The target was a DUF3805 domain-containing protein from Flavobacterium: MKQLNIPFKLGMQYDNWEFDLEVTKDRIEDCDSYIYMGKKFNKFLNYSKYKTELIFNLDVLEAVLISFENSNSDYNELSEIVNLKLNCFSETLENNEVKICRFVTKSNEVWILETTSNLYLLVSNIKYSLDIINSLLC

The starting binder was a nanobody, numbered sequentially along its chain: EVQLLESGGGEVQPGGSLRLSCAASGFTISDYSMHWYRQAPGKQREWVSTIDRSGSTYYAESVKGRFTISRDNAKNTLYLQMSSLRAEDTAVYYCARLDLRVAGLFVWGQGTLVTVKP

Folding the sequences together gives this model.
């Protein structure tokens, strides 16, 4: 996602990173999940402590999930920065436990989700975005 | 209960027009962003248009200038006016709303079929 300085482009193949990926438990059906362990993504915006999950259908990258602990992150800061960089349709919704900001780009969705414990940023093909977000709310 | 019910689909010739409706119940539509999506046979679901809480409207590039989203707050109803219809517009059209209380995060209607005959 070039606008956010994320070096992973949806649609790219697994072998672009095969030596930098560690297997993890699959998040959703029909997709394979990996944690990015490489050194080419050590900073995202003003954050340096986060976990990056790459989600593939077969060998094709379909989603990037970046996870932060709430103690090391700020929902309002992240959502404002992303809104300025994407400059597209967005919507927000919240209750006592969850905050969501969703952005619709020409080819992808971007979601920001705050739970009681974590902050997430998801860049996803629309086909998988809801299943991934639901996995974080369970 | 939050429910959405689409209507107004049907068969139309290329260049023709249709107006889709989405009757909402269990919530006030002006309190939420409201969306139209479509899904053609064998394809993934595609965003079409959105009207936000302020009344600002947004469109996918493929429908700009041909489709108009609107709402009638007194009738609690969302609309999609479609004109200059093309074969590529053939799909089941869904209205949708984000809902944090629902697994799956969107409340969807049952859909209404639009067929543009070649």
């Amino acid at each position: 996602m070039k606008q956010l300085n994320i070096p992973f482009k949806l649609g790219m193949q697994y072998d672009n990173w095969e030596f930098d990926l560690e297997v993890t438990k699959d998040r959703i059906e029909d997709c394979d999940s990996y944690i990015y362990m490489g050194k080419k993504f050590n900073k995202f915006l003003n954050y340096s402590k986060y976990k990056t999950e790459l989600i593939f259908n077969l060998d094709v990258l379909e989603a990037v999930l970046i996870s932060f602990e709430n103690s090391n992150s700020d929902y309002n800061e992240l959502s404002e920065i992303v809104n300025l960089k994407l400059n597209c349709f967005s919507e927000t919704l919240e209750n006592n436990e969850v905050k969501i900001c969703r952005f619709v780009t020409k080819s992808n969705e971007v979601w920001i989700l705050e739970t009681t414990s974590n902050l997430y940023l998801l860049v996803s093909n629309i086909k998988y975005s809801l299943d991934i977000i639901n996995s974080l709310l369970c | 209960e939050v429910q959405l019910l689409e209507s107004g689909g049907g068969e139309v010739q290329p260049g023709g027009s249709l107006r889709l409706s989405c009757a909402a119940s269990g919530f006030t539509i002006s309190d939420y962003s409201m969306h139209w999506y479509r899904q053609a046979p064998g394809k993934q679901r595609e965003w079409v248009s959105t009207i936000d809480r302020s009344g600002s409207t947004y469109y996918a590039e493929s429908v700009k200038g041909r489709f108009t989203i609107s709402r009638d707050n007194a009738k609690n109803t969302l609309y999609l006016q479609m004109s200059s219809l093309r074969a590529e517009d053939t799909a089941v059209y869904y209205c949708a709303r984000l809902d944090l209380r629902v697994a799956g995060l969107f409340v969807w209607g049952q859909g209404t079929l639009v067929t543009v005959k070649p």

All structures and binding outcomes here came from prediction, and none was measured.

The first mutant combined p.Tyr58Arg and p.Leu105Asp, which basically pushed predicted binding far downward from the starting baseline. The binder's Tyr58, in CDR2, had rested against target Phe89, while its Leu105, in CDR3, had nestled among target Ile100, Trp111, Leu130, Ile133 and Leu137. The mutant could not be placed reliably on the target. Burying a carboxylate among hydrophobic side chains was probably costly, although the loss of the aromatic ring may also have mattered.

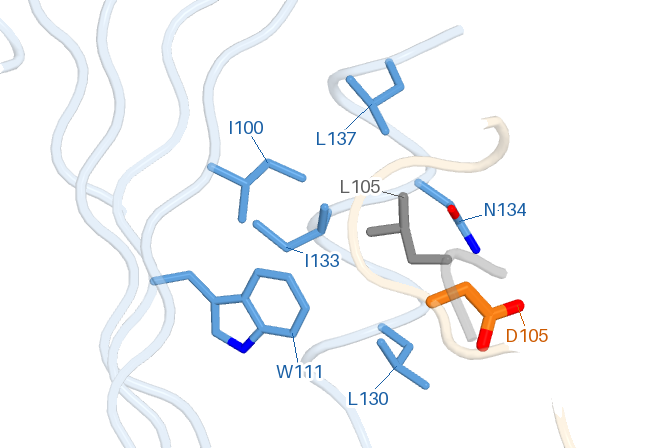
The p.Leu105Asp substitution is laid onto the earlier pose, with the old side chain gray, the new one orange, and target residues including Ile100, Trp111 and Leu137 blue. Only one of the repeated predictions is pictured each time, with dashes for its possible hydrogen bonds; the discussion ignores those that don't recur across predictions.

The modelled interface after p.Asp52Asn and p.Phe106Tyr was plausibly less stable. Binder Asp52, in CDR2, had made no consistent contact, whereas Phe106, in CDR3, had lain against target Arg102 and Leu130. No dependable binding geometry emerged. The added hydroxyl may have lacked room or a partner, but the two substitutions were not separated.

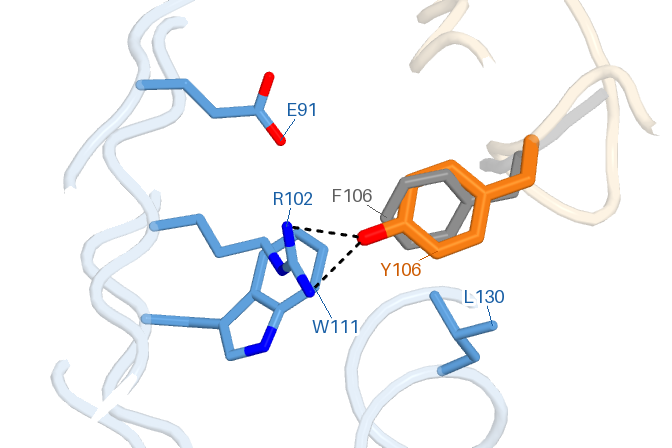
The p.Phe106Tyr substitution is shown with target Glu91, Arg102, Trp111 and Leu130.

The predicted effect of p.Ser33Pro on binding was favorable. Serine at this CDR1 position had only grazed target Phe89 and Glu91, and proline settled against both. Its compact ring presumably supplied nonpolar surface for the target's phenyl group and may have stiffened the loop. This mutant became the baseline.

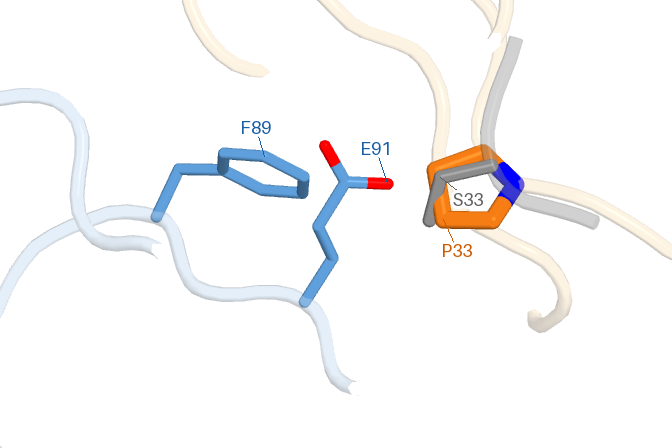
The p.Ser33Pro substitution is shown beside target Phe89 and Glu91.

Together, p.Leu98Ile and p.Ala103Leu pushed expected binding downward. In CDR3, Ile98 met target Glu91 and Leu93 just as leucine had, and Leu103 brushed target Asn134 where alanine had found no steady partner. These contacts did not explain the decline, and neither substitution was kept.

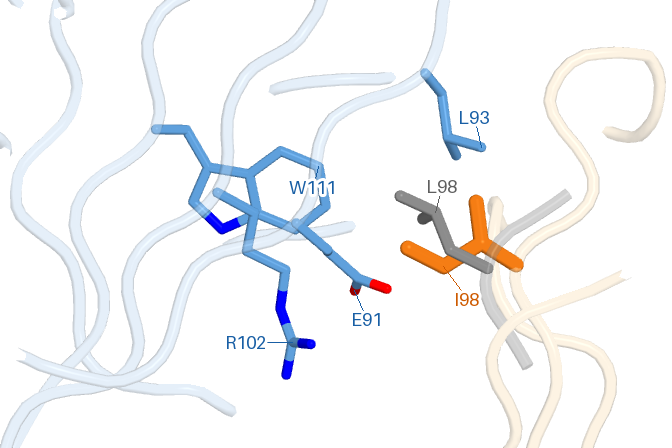
The p.Leu98Ile substitution appears with target Glu91, Leu93, Arg102 and Trp111.

After p.Leu100His and p.Phe106Tyr, the interface was predicted to be much less stable. Binder Leu100, in CDR3, had fitted against target Leu93, Glu94, Asn95 and Ile100, and binder Phe106 against target Arg102 and Leu130. The mutant had no trustworthy docked arrangement. Both substitutions put polar groups at packing positions, a likely burden. Tyrosine at 106 had now appeared in two unfavorable mutants, though never alone.

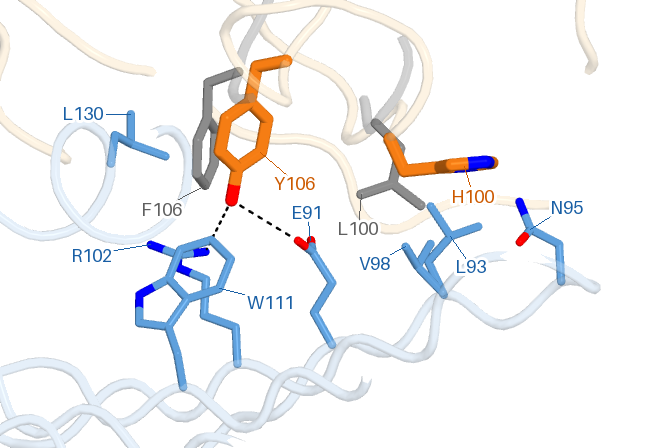
The p.Leu100His and p.Phe106Tyr substitutions appear with target residues including Leu93, Asn95, Arg102 and Leu130.

The prediction for p.Leu98Tyr with p.Leu100Asn was strongly unfavorable. Both binder leucines had leaned on target Leu93, with Leu98 also reaching target Glu91 and Leu100 reaching target Glu94, Asn95 and Ile100. The mutant's placement was uncertain. Tyrosine may have been too bulky, or asparagine too polar, to cover this stretch of the target's strands.

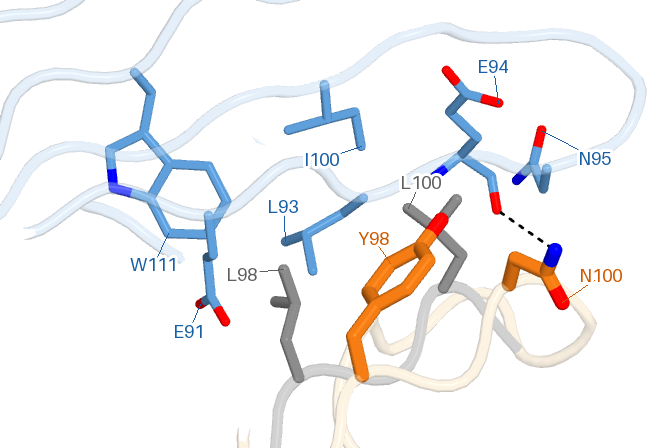
The p.Leu98Tyr and p.Leu100Asn substitutions are shown with target residues including Glu91, Leu93, Ile100 and Trp111.

Basically, p.Thr50Met alone sent computed binding steeply downward. Threonine in CDR2 had sat against target Phe89, and with methionine no convincing complex formed in the model. Binder Pro33, His35 and Tyr58 also gathered around that phenylalanine, so the space probably suited a short, branched side chain better than a long, flexible one.

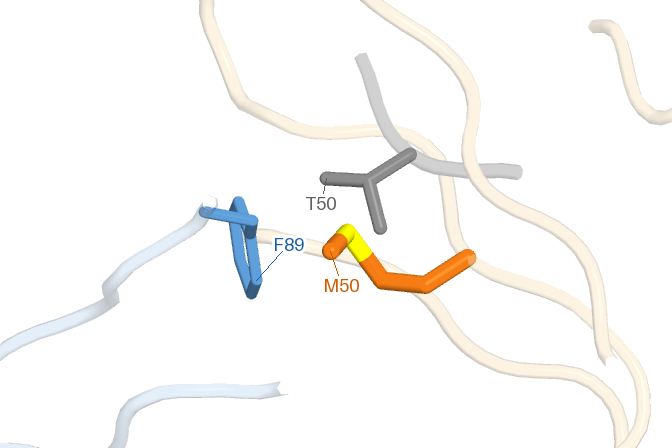
The p.Thr50Met substitution is shown next to target Phe89.

The computed interface after p.Pro33Trp was plausibly less stable. Tryptophan kept proline's contacts with target Phe89 and Glu91 and added target Ser90, but binder His35 lost its packing against Phe89. The large indole seemed to gain surface at a neighbor's expense, illustrating why a new contact has to be weighed against whatever it displaces.

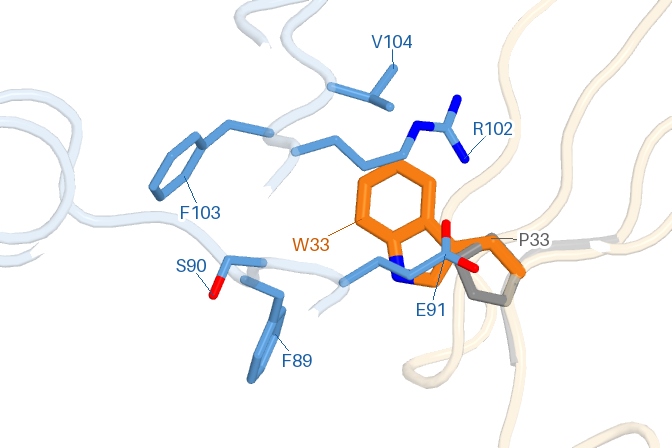
The p.Pro33Trp substitution is shown with the old binder laid onto the new pose, near target residues including Phe89, Ser90 and Glu91.

For p.Tyr58Asp with p.Gly104Glu, the expected effect on binding was very unfavorable. Binder Tyr58 had covered part of target Phe89, and Gly104, in CDR3, had lightly touched target Leu130 and Asn134. The mutant could not be positioned with confidence. Aspartate was probably a poor replacement for an aromatic ring, though the new charge at 104 could have contributed.

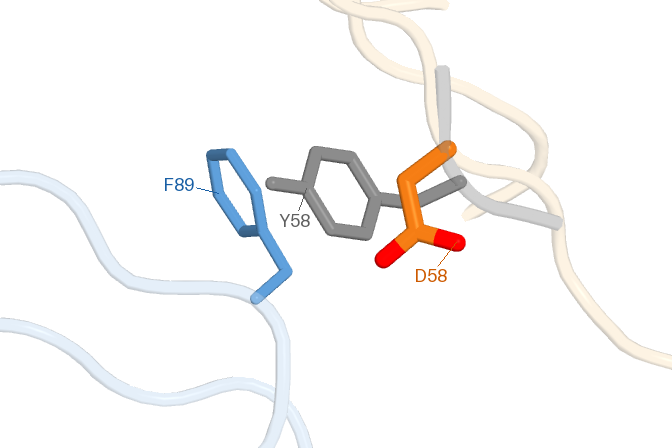
The p.Tyr58Asp substitution appears beside target Phe89.

The pair p.Tyr58Arg and p.Leu98Ala drove predicted binding sharply downward. It removed the binder ring that had met target Phe89 and shortened the side chain that had met target Glu91 and Leu93, leaving no reliable model of the complex. Either loss of packing could have been responsible. Every mutant with a charge at binder position 58 had fared badly, but each had carried a second substitution.

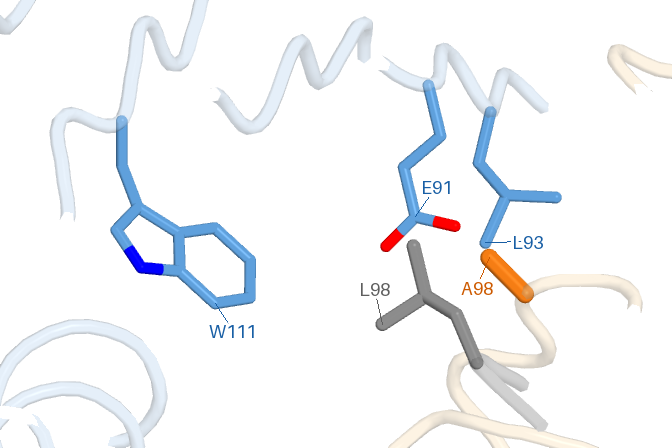
The p.Leu98Ala substitution is shown with target Glu91, Leu93 and Trp111.

With p.Arg101Ser and p.Phe106Met, the modelled interface was plausibly more stable. Binder position 101, in CDR3, made no lasting target contact before or after. Binder Met106 stayed against target Leu130 but gave up phenylalanine's contact with target Arg102. A flexible nonpolar chain may have fitted the helix better, or serine may have helped the loop indirectly; the contacts did not settle which. Both substitutions entered the baseline.

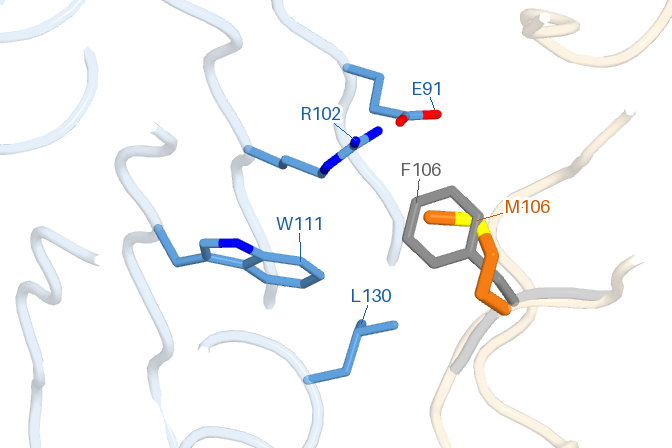
The p.Phe106Met substitution appears with target Glu91, Arg102, Trp111 and Leu130.

The computed effect of p.Met106Ser on binding was severely unfavorable. Methionine had pressed against target Leu130, and with serine the binder found no dependable position. Because this substitution came alone, it gave good reason to infer that position 106 needed a sizeable nonpolar side chain, which both phenylalanine and methionine had provided.

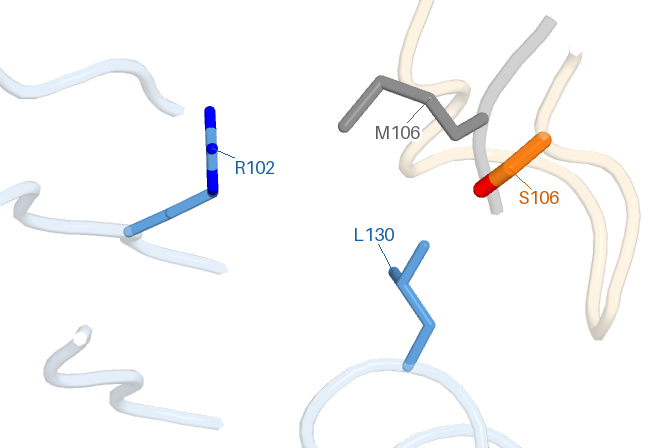
The p.Met106Ser substitution is shown near target Arg102 and Leu130.

Basically, p.Tyr58Trp with p.Gly104Phe pushed predicted binding upward. Binder Trp58 kept the contact with target Phe89 and extended to target Cys88. Binder Phe104 lay against target Asn134, where glycine had merely skimmed that residue and Leu130. Elsewhere, the binder's framework Tyr37 gained a hydrogen bond to target Glu109. The larger aromatic surfaces probably improved coverage, though neither could be credited alone. Both were carried into the baseline.

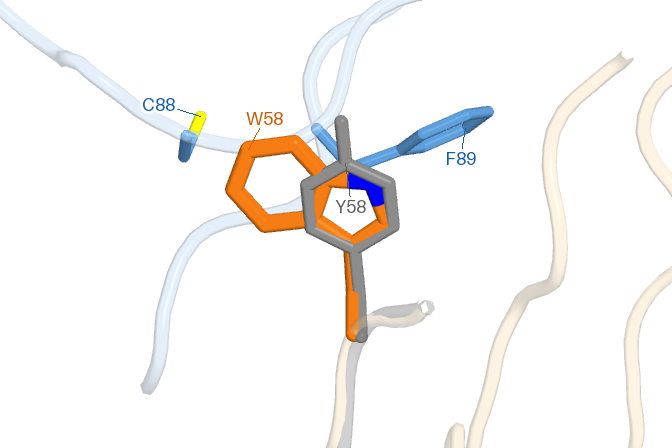
The p.Tyr58Trp substitution is shown with target Cys88 and Phe89.

The predicted interface after p.Asp99Glu and p.Leu105Thr was plausibly about as stable as before. In CDR3, position 99 lost its faint touch on target Leu93, and Thr105 only grazed target Leu130, whereas leucine had engaged target Ile133 and Leu137. Binder Tyr37 lost its bond to target Glu109, and binder Gln44 and Leu100 lost packing against target Lys127 and Ile100, respectively. However, binder Phe104 picked up target Leu93, Val98 and Ile100, which may have compensated. The baseline stayed unchanged.

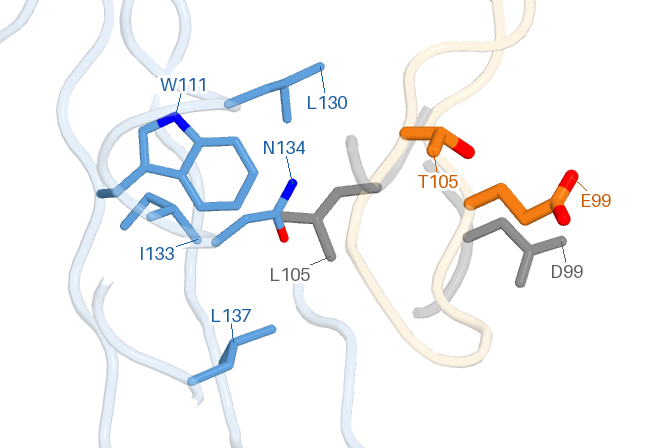
The p.Leu105Thr and p.Asp99Glu substitutions appear with target residues including Leu130, Ile133 and Leu137.

The prediction for p.Pro33Gly put its effect on binding as strongly unfavorable. Proline had fitted against target Phe89 and Glu91, but glycine retained only a slight touch on Glu91. Lost packing and a looser backbone were both reasonable explanations. Proline had now outperformed serine, tryptophan and glycine, suggesting a site for something compact and rigid.

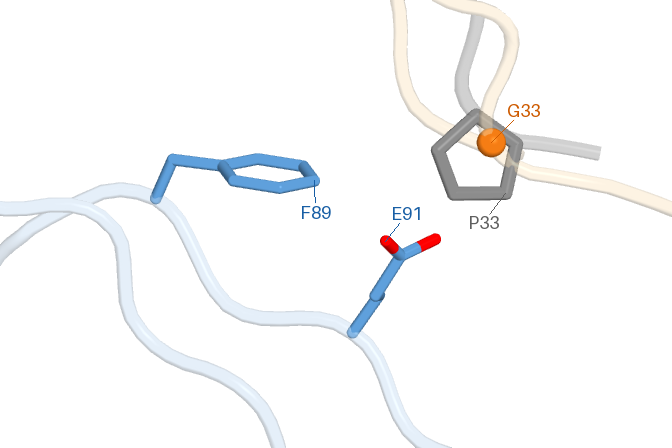
The p.Pro33Gly substitution is shown beside target Phe89 and Glu91.

Combining p.Phe104Gly and p.Met106Leu pushed expected binding far downward. Binder position 104 went from firm packing against target Asn134 to glancing contact with it and Leu130, while Leu106 met target Leu130 as methionine had. Loss of the phenyl ring was the visible difference, but earlier baselines had managed with glycine, so leucine's branched shape may have shared the blame.

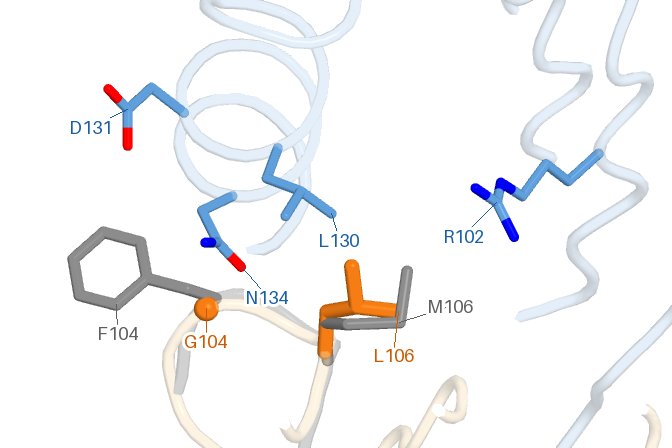
The p.Phe104Gly and p.Met106Leu substitutions are shown with target Arg102, Leu130, Asp131 and Asn134.

The best design overall carried p.Ser33Pro, p.Tyr58Trp, p.Arg101Ser, p.Gly104Phe and p.Phe106Met. Its interface was confidently modelled, and it was predicted to bind far better than the start.

Its sequence was: EVQLLESGGGEVQPGGSLRLSCAASGFTISDYPMHWYRQAPGKQREWVSTIDRSGSTWYAESVKGRFTISRDNAKNTLYLQMSSLRAEDTAVYYCARLDLSVAFLMVWGQGTLVTVKP

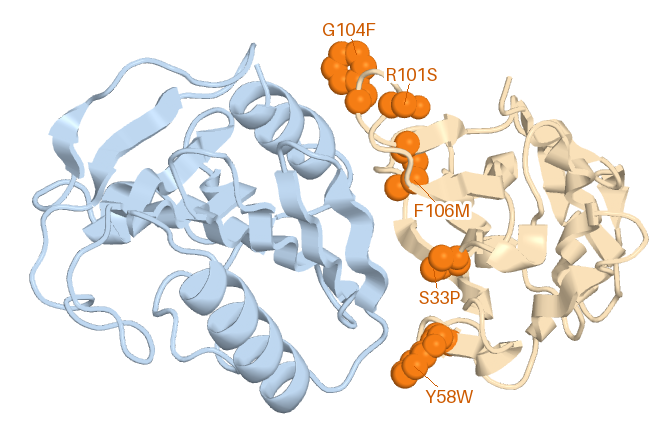
The whole final complex is shown with the target pale blue, the binder pale orange, and side chains that differ from the start as orange spheres.

The predictions favored a binder that closely surrounded the target's loop residue Phe89, using compact Pro33, short Thr50, an aromatic ring at 58, and His35, which also hydrogen-bonded to target Glu91. Along the target's strands, they favored binder leucines at 98 and 100 over target Leu93, Ile100 and Trp111. Against the target helix from Leu130 to Leu137, the preferred binder set was Phe104, Leu105 and Met106, although threonine at 105 was tolerated alongside Phe104 and Glu99. The binder's framework contributed too, without being varied: Tyr37 hydrogen-bonded to target Arg102 and Glu109, and Gln44 to target Asn125, while Trp47 and Trp108 rested on target Val104 and Ile126, respectively.

The clearest things to avoid in the binder were glycine or tryptophan at 33, methionine at 50 and serine at 106. Paired substitutions also cast doubt on charges at 58, 104 and 105, polar residues at 100, replacements for Leu98, and tyrosine or leucine at 106. Overall, the predictions favored largely nonpolar side chains sized to each site, with added bulk helping only where there seemed to be room.